# A minibinder for a clostridial Stage 0 sporulation protein A homolog

Let's begin with the surface our binder covers. It is a mostly helical patch on the Stage 0 sporulation protein A homolog from Clostridia, where methionines and aromatic rings lie among arginines, asparagines and glutamines.

Here is the target: MRIALCSYSQKEKETALLMRLGKVDRFDNGVFCVYAMQRDGPYDAVVVMEDGARGMNFCMSIRGYSKDVPLLWISDQAEFEPQSRRMQADTFLVKPVTEYQLREAVSQLLQKTTRRNEPREEDE

And here is the starting minibinder, 92 residues long: SFIDWAIGVLEDYIAKASKIDKEYLKKFLKLLKKFGKALHKDPDKAEKILKKMEKVADKMENDPKASKLYASVLVENVYDLAVELAFVRANS

In silico complex, binder last:
């Protein structure tokens, strides 16, 4: 399981938490995350943990590349929730978000990737 | 694309904005559409358009009557469009 964690800050604690669920790659720009997906294949989950319009721009970069990649957007501003729905983010959370909420939300994204891949394995 | 999503966001905000905010957002949106048309065909033209977009974003950011939220959306769009332009130039 491959997880992208997008934020301008280091997110060391969140990285360590999510490493229990899969391999975590850190990005401080959405374009670099898209480049990595083009080069190495899609992530099973993309987590955007960035405040304000910068967080929205990460999400727009991701959705500009993939309508389908499971996307979690954690923001400080509830005002972005309508835009999260227009982008079809799988989950939108407003800070504060606990470690349990983060782990649970990412686990559910990874389940969606598993379900998305299963139709190919079940096409018998 | 990023640009298609950015256009959609601006259209939604224009529908809800005050008259002052609408004037900034509409000017920026017009330039954003021109930038999108130029980006892959004429990057030098796209860069000139982006500089105009930056001026609109900066003016809105410094206008005490304008929405800080909307101004921040324009400022961050300019930043990310500059990154996209750099990618287009590097891959051409």
């Amino acid at each position: 399981m491959r997880i992208a964690l997008c934020s301008y800050s280091q997110k060391e604690k969140e990285t360590a938490l999510l490493m229990r669920l899969g391999k975590v790659d850190r990005f401080d720009n959405g374009v670099f995350c898209v480049y990595a997906m083009q080069r190495d294949g899609p992530y099973d989950a993309v987590v955007v943990m960035e405040d304000g319009a910068r967080g929205m721009n990460f999400c727009m970069s991701i959705r500009g590349y993939s309508k389908d990649v499971p996307l979690l957007w954690i923001s400080d501003q509830a005002e972005f929730e309508p835009q999260s729905r227009r982008m079809q983010a799988d989950t939108f959370l407003v800070k504060p978000v606990t470690e349990y909420q983060l782990r649970e939300a990412v686990s559910q994204l990874l389940q969606k990737t598993t379900r998305r891949n299963e139709p190919r394995e079940e096409d018998e | 694309s990023f640009i298609d999503w950015a256009i959609g966001v601006l259209e939604d905000y224009i529908a809800k904005a005050s008259k002052i905010d609408k004037e900034y957002l509409k000017k920026f949106l017009k330039l954003l559409k021109k930038f999108g048309k130029a980006l892959h065909k004429d990057p030098d033209k796209a860069e000139k358009i982006l500089k105009k977009m930056e001026k609109v974003a900066d003016k809105m950011e410094n206008d005490p009557k304008a929405s800080k939220l909307y101004a921040s959306v324009l400022v961050e769009n300019v930043y990310d469009l500059a990154v996209e332009l750099a990618f287009v130039r590097a891959n051409s």

The binder's helix 1 lies across the target's Met56, Met60, Gln83 and Arg86. Its helix 4 runs from the target's Phe80, past Ala53 and Asn57, to Val31 and Tyr35. In each round we make one mutation in the parent sequence, meaning the best design so far, and compare the two. However believable they seem, these structures and binding effects are all computed, not measured.

## 1. F2I

We start in helix 1, where the binder's Phe2 rests against the target's Asn57 and Met60. With isoleucine there, computed binding goes down, so we keep phenylalanine. The model cannot place this variant reliably, and we can only suppose that a smaller, branched side chain covers the patch less well.

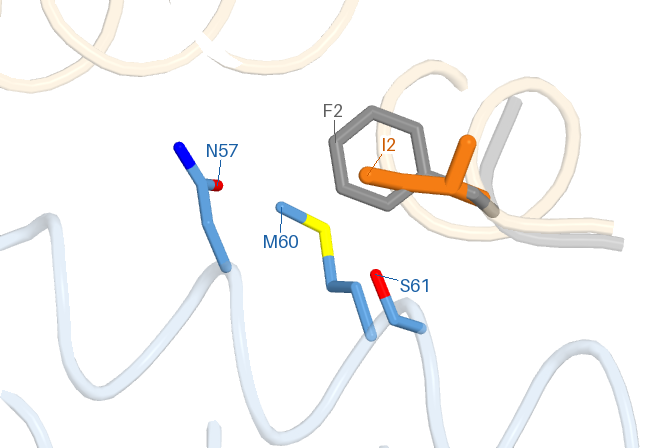
F2I beside the target's Asn57, Met60 and Ser61, with the old side chain gray, the new one orange and target residues blue. Only one of the repeated predictions is pictured each time, with dashes for its possible hydrogen bonds; a bond that most other predictions lack is treated as absent in the text.

## 2. W5Q

One turn along, Trp5 spreads over the target's Met60, Arg63, Arg86 and Met87, and we exchange it for glutamine. The design is far more likely to bind, by the model, and becomes the parent sequence.

Gln5 retains only the Met60 and Arg63 contacts, while the binder's Asp12 gains a salt bridge to the target's Arg86. Perhaps the bulky ring keeps that arginine from a better partner.

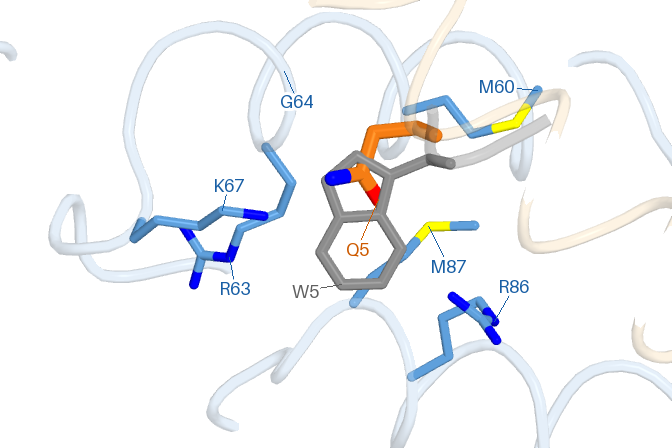
W5Q among the target's Met60, Arg63, Arg86 and Met87.

## 3. E23K

Glu23, in helix 2, has no lasting contact with the target. When we reverse its charge with lysine, computed binding hardly moves, and the parent sequence stands. Lysine finds no partner either, presumably because the position lies away from the interface.

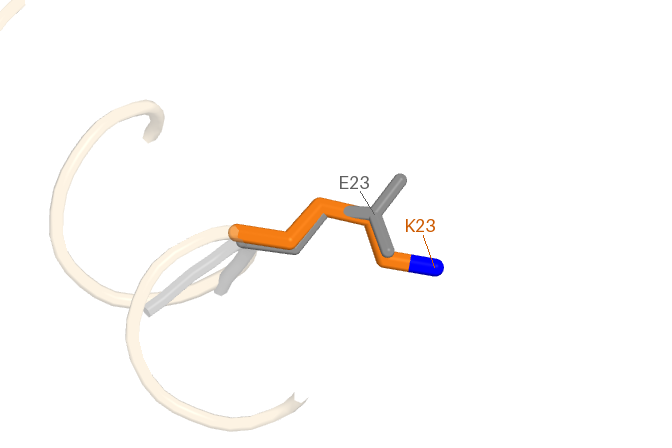
E23K, with no target residue near enough to draw.

## 4. D12E

Back in helix 1, Asp12 pairs with the target's Arg86. Glutamate offers the same charge on a chain one carbon longer. This mutation is expected to hurt, so aspartate stays.

Glu12 keeps the salt bridge, leans on that arginine and hydrogen bonds to the target's Gln83. Over in helix 4, however, Val73 loses the target's Ala53, and Asp80 loses a hydrogen bond to the target's Asn29. The extra length may shift how the whole binder sits.

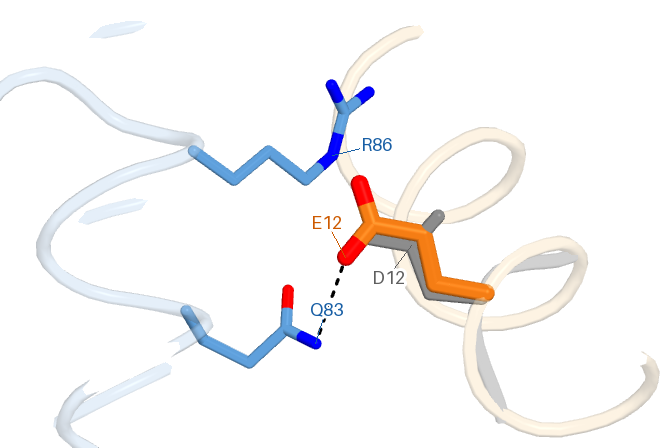
D12E facing the target's Gln83 and Arg86.

## 5. L69F

Now to helix 4, where Leu69 meets the target's Phe80. We put in phenylalanine. Computed binding goes up, and we carry the mutation forward.

The new ring touches both Glu79 and Phe80 of the target, although the binder's Val83 slips off the target's Val31. A broad aromatic face probably suits the neighboring ring better than leucine does.

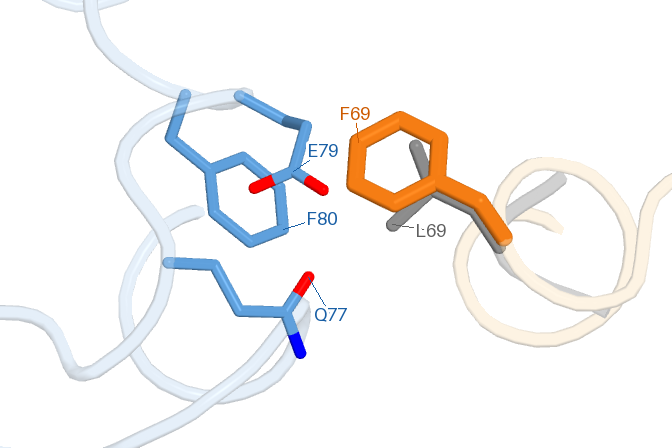
L69F near the target's Gln77, Glu79 and Phe80.

## 6. Y13F

Tyr13, in helix 1, lies against the target's Gln83. Changing it to phenylalanine removes its hydroxyl. By the model, this design is far less likely to bind, and we set it aside.

The ring still meets Gln83 and adds the target's Met56. The binder's Asp12 settles against the target's Arg86 but loses a hydrogen bond to Gln83. The hydroxyl may support this polar arrangement, though we see no hydrogen bond from it to the target.

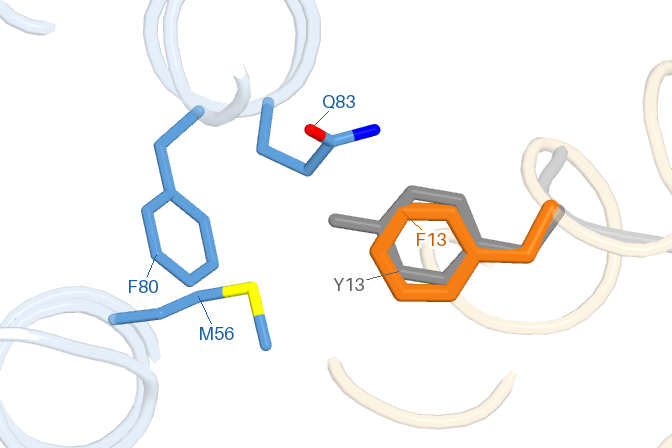
Y13F with the target's Met56, Phe80 and Gln83.

## 7. Q5Y

The binder's Gln5 touches the target's Met60 and Arg63, and here we try tyrosine. Computed binding goes down sharply, so glutamine remains.

Tyr5 adds the target's Gly64, Arg86 and Met87. The binder's Gly8 gains a backbone hydrogen bond to that arginine, and the target's Met60 trades contact with the binder's Val9 for Ala6. This resembles the tryptophan arrangement, suggesting that a large ring here seats helix 1 poorly, however much it touches.

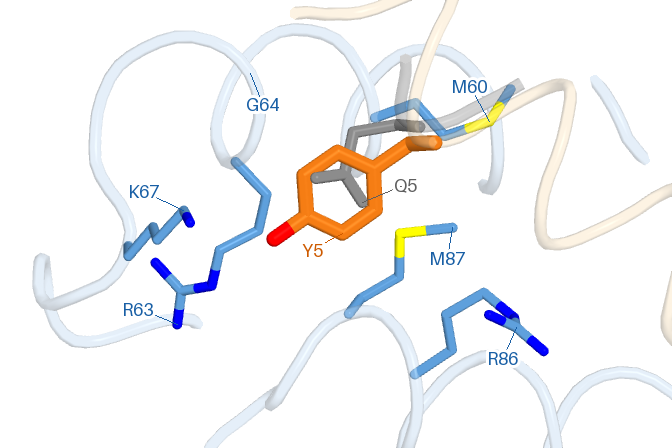
Q5Y among the target's Met60, Arg63, Gly64, Arg86 and Met87.

## 8. S72E

Ser72, in helix 4, just grazes the target's Ala53. Glutamate in its place is expected neither to help nor to hurt, and we keep serine. Glu72 lies against that alanine and hydrogen bonds to its backbone. The cost of taking water away from a charged group may cancel the gain.

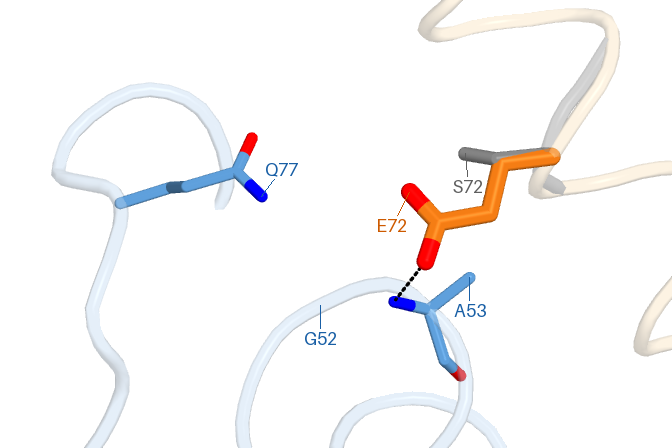
S72E beside the target's Gly52, Ala53 and Gln77.

## 9. F69R

The binder's Phe69 covers the target's Glu79 and Phe80. What happens with arginine? The mutation is expected to hurt badly, and phenylalanine stays.

We might imagine a salt bridge to that glutamate, but no dependable structure emerges to inspect. A flexible, charged chain is plausibly a poor substitute for a flat hydrophobic ring.

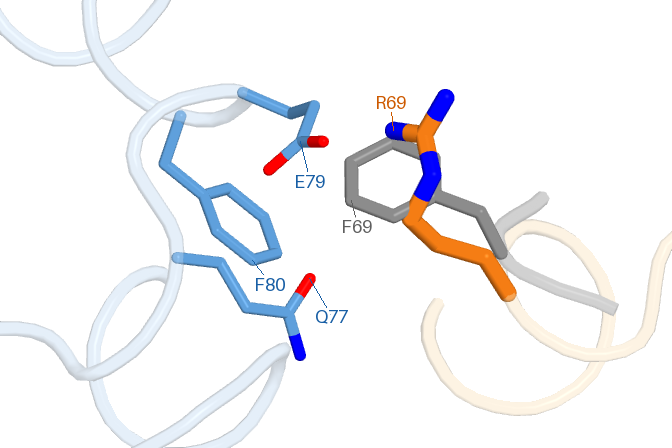
F69R near the target's Gln77, Glu79 and Phe80.

## 10. E84I

Farther along helix 4, Glu84 brushes the target's Val31, and we replace it with isoleucine. This mutation is expected to help, and it joins the parent sequence.

Ile84 itself still makes only a glancing contact. But the binder's Val83 returns to the target's Val31, and its Gln5 gains hydrogen bonds, one involving backbone, to the target's Arg86. Removing a charge beside a hydrophobic patch may let the binder settle better, an indirect effect.

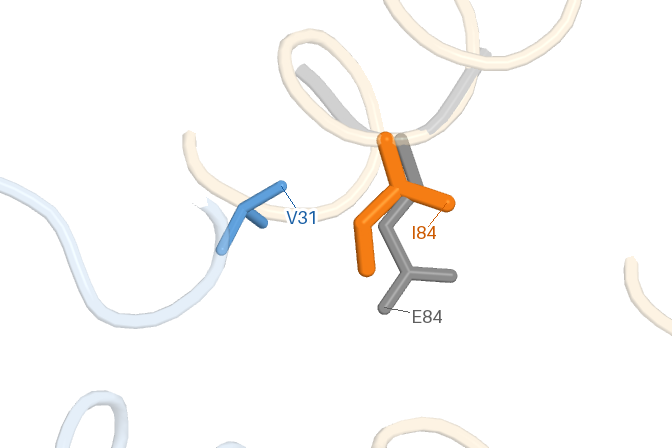
E84I next to the target's Val31.

## 11. S72N

We return to the binder's Ser72, at the fringe of the target's Ala53, with asparagine. The design is about as likely to bind as before, by the model, so the parent sequence holds. Asn72 makes the same faint contact, and its amide apparently finds nothing to pair with.

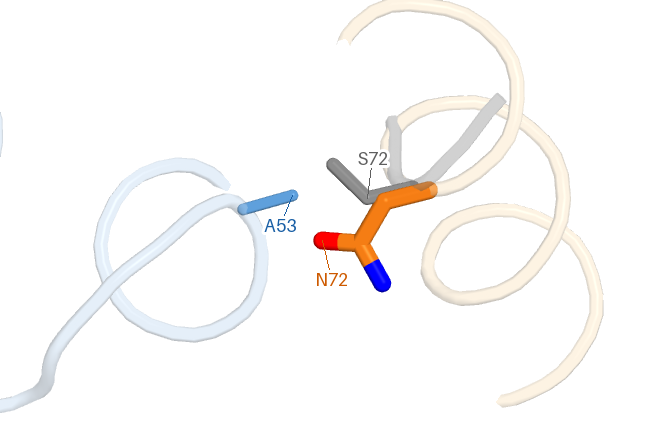
S72N next to the target's Ala53.

## 12. Y13F

With Ile84 now in the binder, Tyr13 still rests on the target's Gln83, and we again substitute phenylalanine. Computed binding goes down a long way, and we retain tyrosine.

Phe13 adds the target's Met56, and the binder's Ala6 reaches the target's Met60. Yet the binder's Asp12 and Gln5 lose their hydrogen bonds to the target's Gln83 and Arg86, respectively. Seeing polar contacts fail in both backgrounds strengthens our inference that the hydroxyl helps organize them.

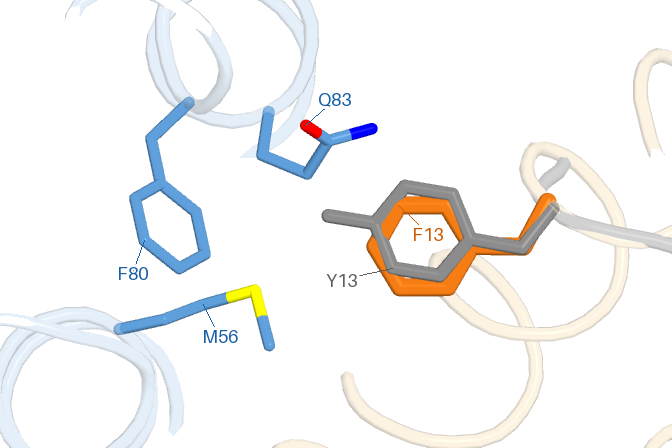
Y13F alongside the target's Met56, Phe80 and Gln83.

## 13. S72Q

Next the binder's Ser72, lightly touching the target's Ala53, becomes glutamine. Computed binding stays level, and so we stay with serine. The longer amide also only skims that alanine, which suggests it remains mostly in water.

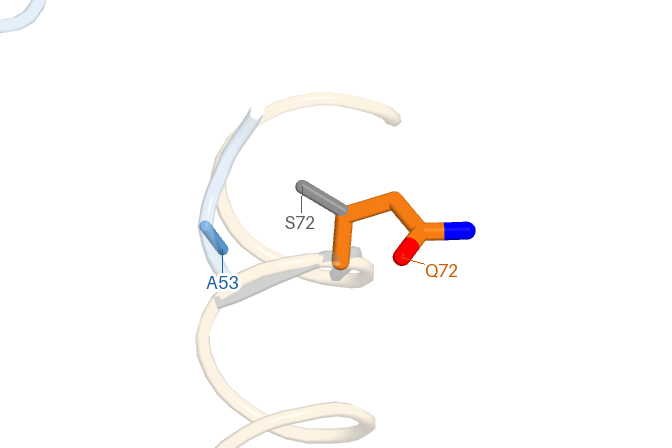
S72Q beside the target's Ala53.

## 14. V83I

Val83, in helix 4, sits on the target's Val31. Isoleucine adds one carbon. The model finds this design neither more nor less likely to bind, and we leave valine in place. Ile83 holds the same contact and extends to the target's Asn29, but extra hydrocarbon against a polar residue probably earns little.

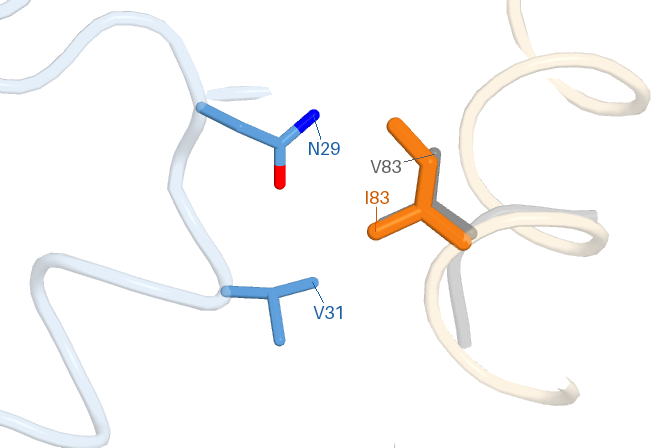
V83I with the target's Asn29 and Val31.

## 15. F69N

In the current parent sequence, Phe69 spans the target's Gln77, Glu79 and Phe80. We swap it for asparagine. The result is much less likely to bind, by the model, and is dropped.

Asn69 scarcely reaches the first two residues and loses Phe80 altogether. The binder's Tyr13 and Ile84 pick up packing on the target's Met56 and Val31, respectively, but its Gln5 loses the hydrogen bonds to the target's Arg86. Taken with leucine and arginine, this points to a preference for a large hydrophobic face at position 69.

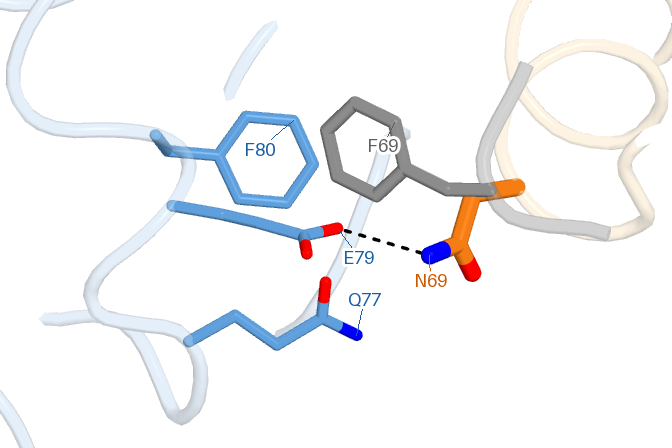
F69N near the target's Gln77, Glu79 and Phe80.

## 16. V9E

Val9, in helix 1, nestles among the target's Met56, Met60 and Gln83. We make it glutamate. This is expected to hurt a great deal, so valine stays.

Glu9 keeps Met60 and forms a salt bridge with the target's Arg86, but leaves Met56 and Gln83. Contacts appear elsewhere, including a hydrogen bond from the binder's Asn77 to the target's Asn57, while the binder's Gln5 and Asp12 lose their hydrogen bonds. The charge probably both spoils hydrophobic packing and competes for the arginine.

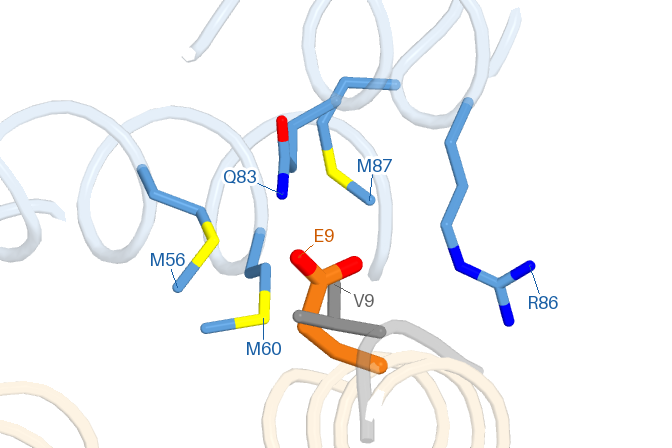
V9E among the target's Met56, Met60, Gln83 and Arg86.

## 17. S72I

Now we put a hydrophobic residue, isoleucine, where the binder's Ser72 skirts the target's Ala53. Computed binding is essentially unchanged, and the parent sequence remains. Ile72 makes no firmer contact. Charged, polar and hydrophobic replacements all fare alike, as we might expect at the rim of an interface.

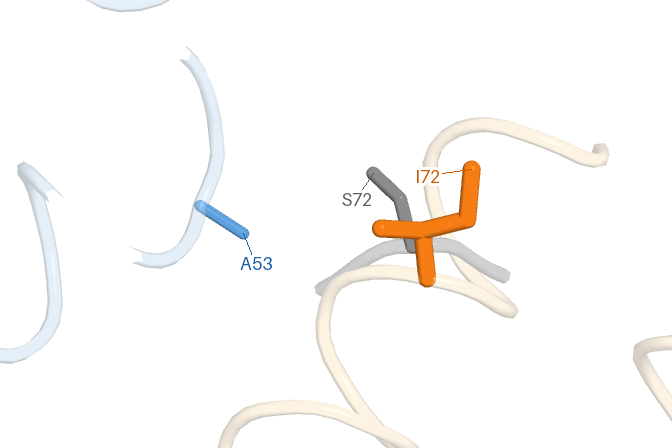
S72I alongside the target's Ala53.

## 18. Y79E

Tyr79, in helix 4, leans on Tyr8 in a loop of the target. Mutating it to glutamate is expected to make little difference, and we keep tyrosine. Glu79 has no persistent partner, and the binder's Val83 comes off the target's Val31. The contacts don't explain why these losses are tolerated.

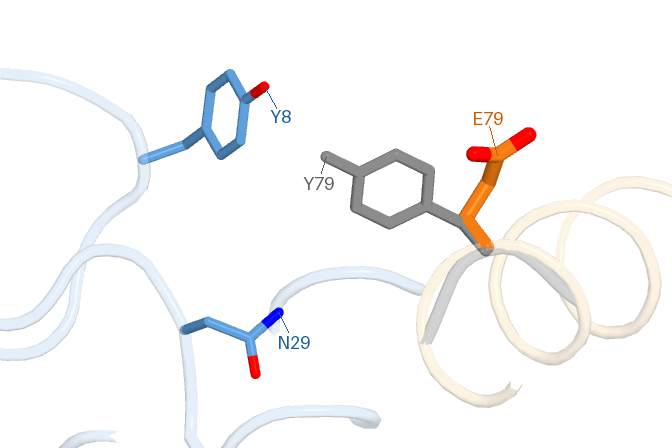
Y79E near the target's Tyr8 and Asn29.

## 19. E76A

Glu76, in helix 4, lies against the target's Ala53 and Arg54, with a salt bridge to that arginine and a backbone hydrogen bond to the target's Asn57. We trim it to alanine. Computed binding holds steady, and the parent sequence is unchanged.

Ala76 preserves everything except the salt bridge, and the binder's Val73 gains contact with the target's Ala53. The charge pair may be worth little because water competes for both partners.

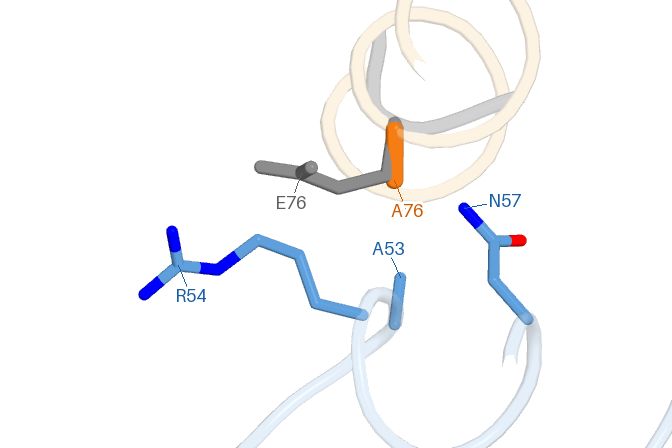
E76A facing the target's Ala53, Arg54 and Asn57.

## What this target wants from a binder

Our best design carries W5Q, L69F and E84I. By the model, it is far more likely to bind than the start, and its interface is predicted with confidence.

Here is its sequence: SFIDQAIGVLEDYIAKASKIDKEYLKKFLKLLKKFGKALHKDPDKAEKILKKMEKVADKMENDPKASKFYASVLVENVYDLAVILAFVRANS

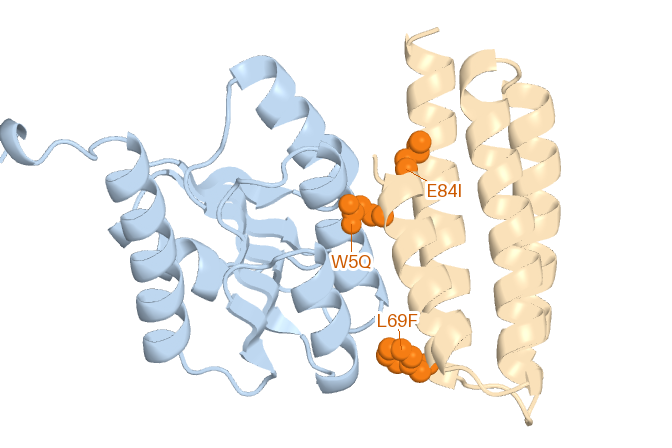
The whole final complex, with the target pale blue, the binder pale orange and the side chains that differ from the start as orange spheres.

On the binder's helix 1, the predictions favor hydrophobic cover for the target's methionines: phenylalanine at position 2 and a small nonpolar residue, valine, at 9. Beside that, they favor a polar group of Gln5, Asp12 and Tyr13 around the target's Gln83 and Arg86.

On helix 4, they favor an aromatic ring at 69 against the target's Phe80, and isoleucine over glutamate at 84. The binder's Asp80 hydrogen bonds to the target's Tyr8, Asn29 and Asn57, and the binder's Val73 and Phe87 add packing, though no round tests those three positions. Positions 23, 72, 76, 79 and 83 tolerate the replacements we try.

The predictions argue against large rings at 5, charge at 9, polar or charged residues at 69, isoleucine at 2, a longer acid at 12 and loss of the hydroxyl at 13. On this surface, a new contact seems a poor trade whenever it disturbs the packing and hydrogen bonds around it.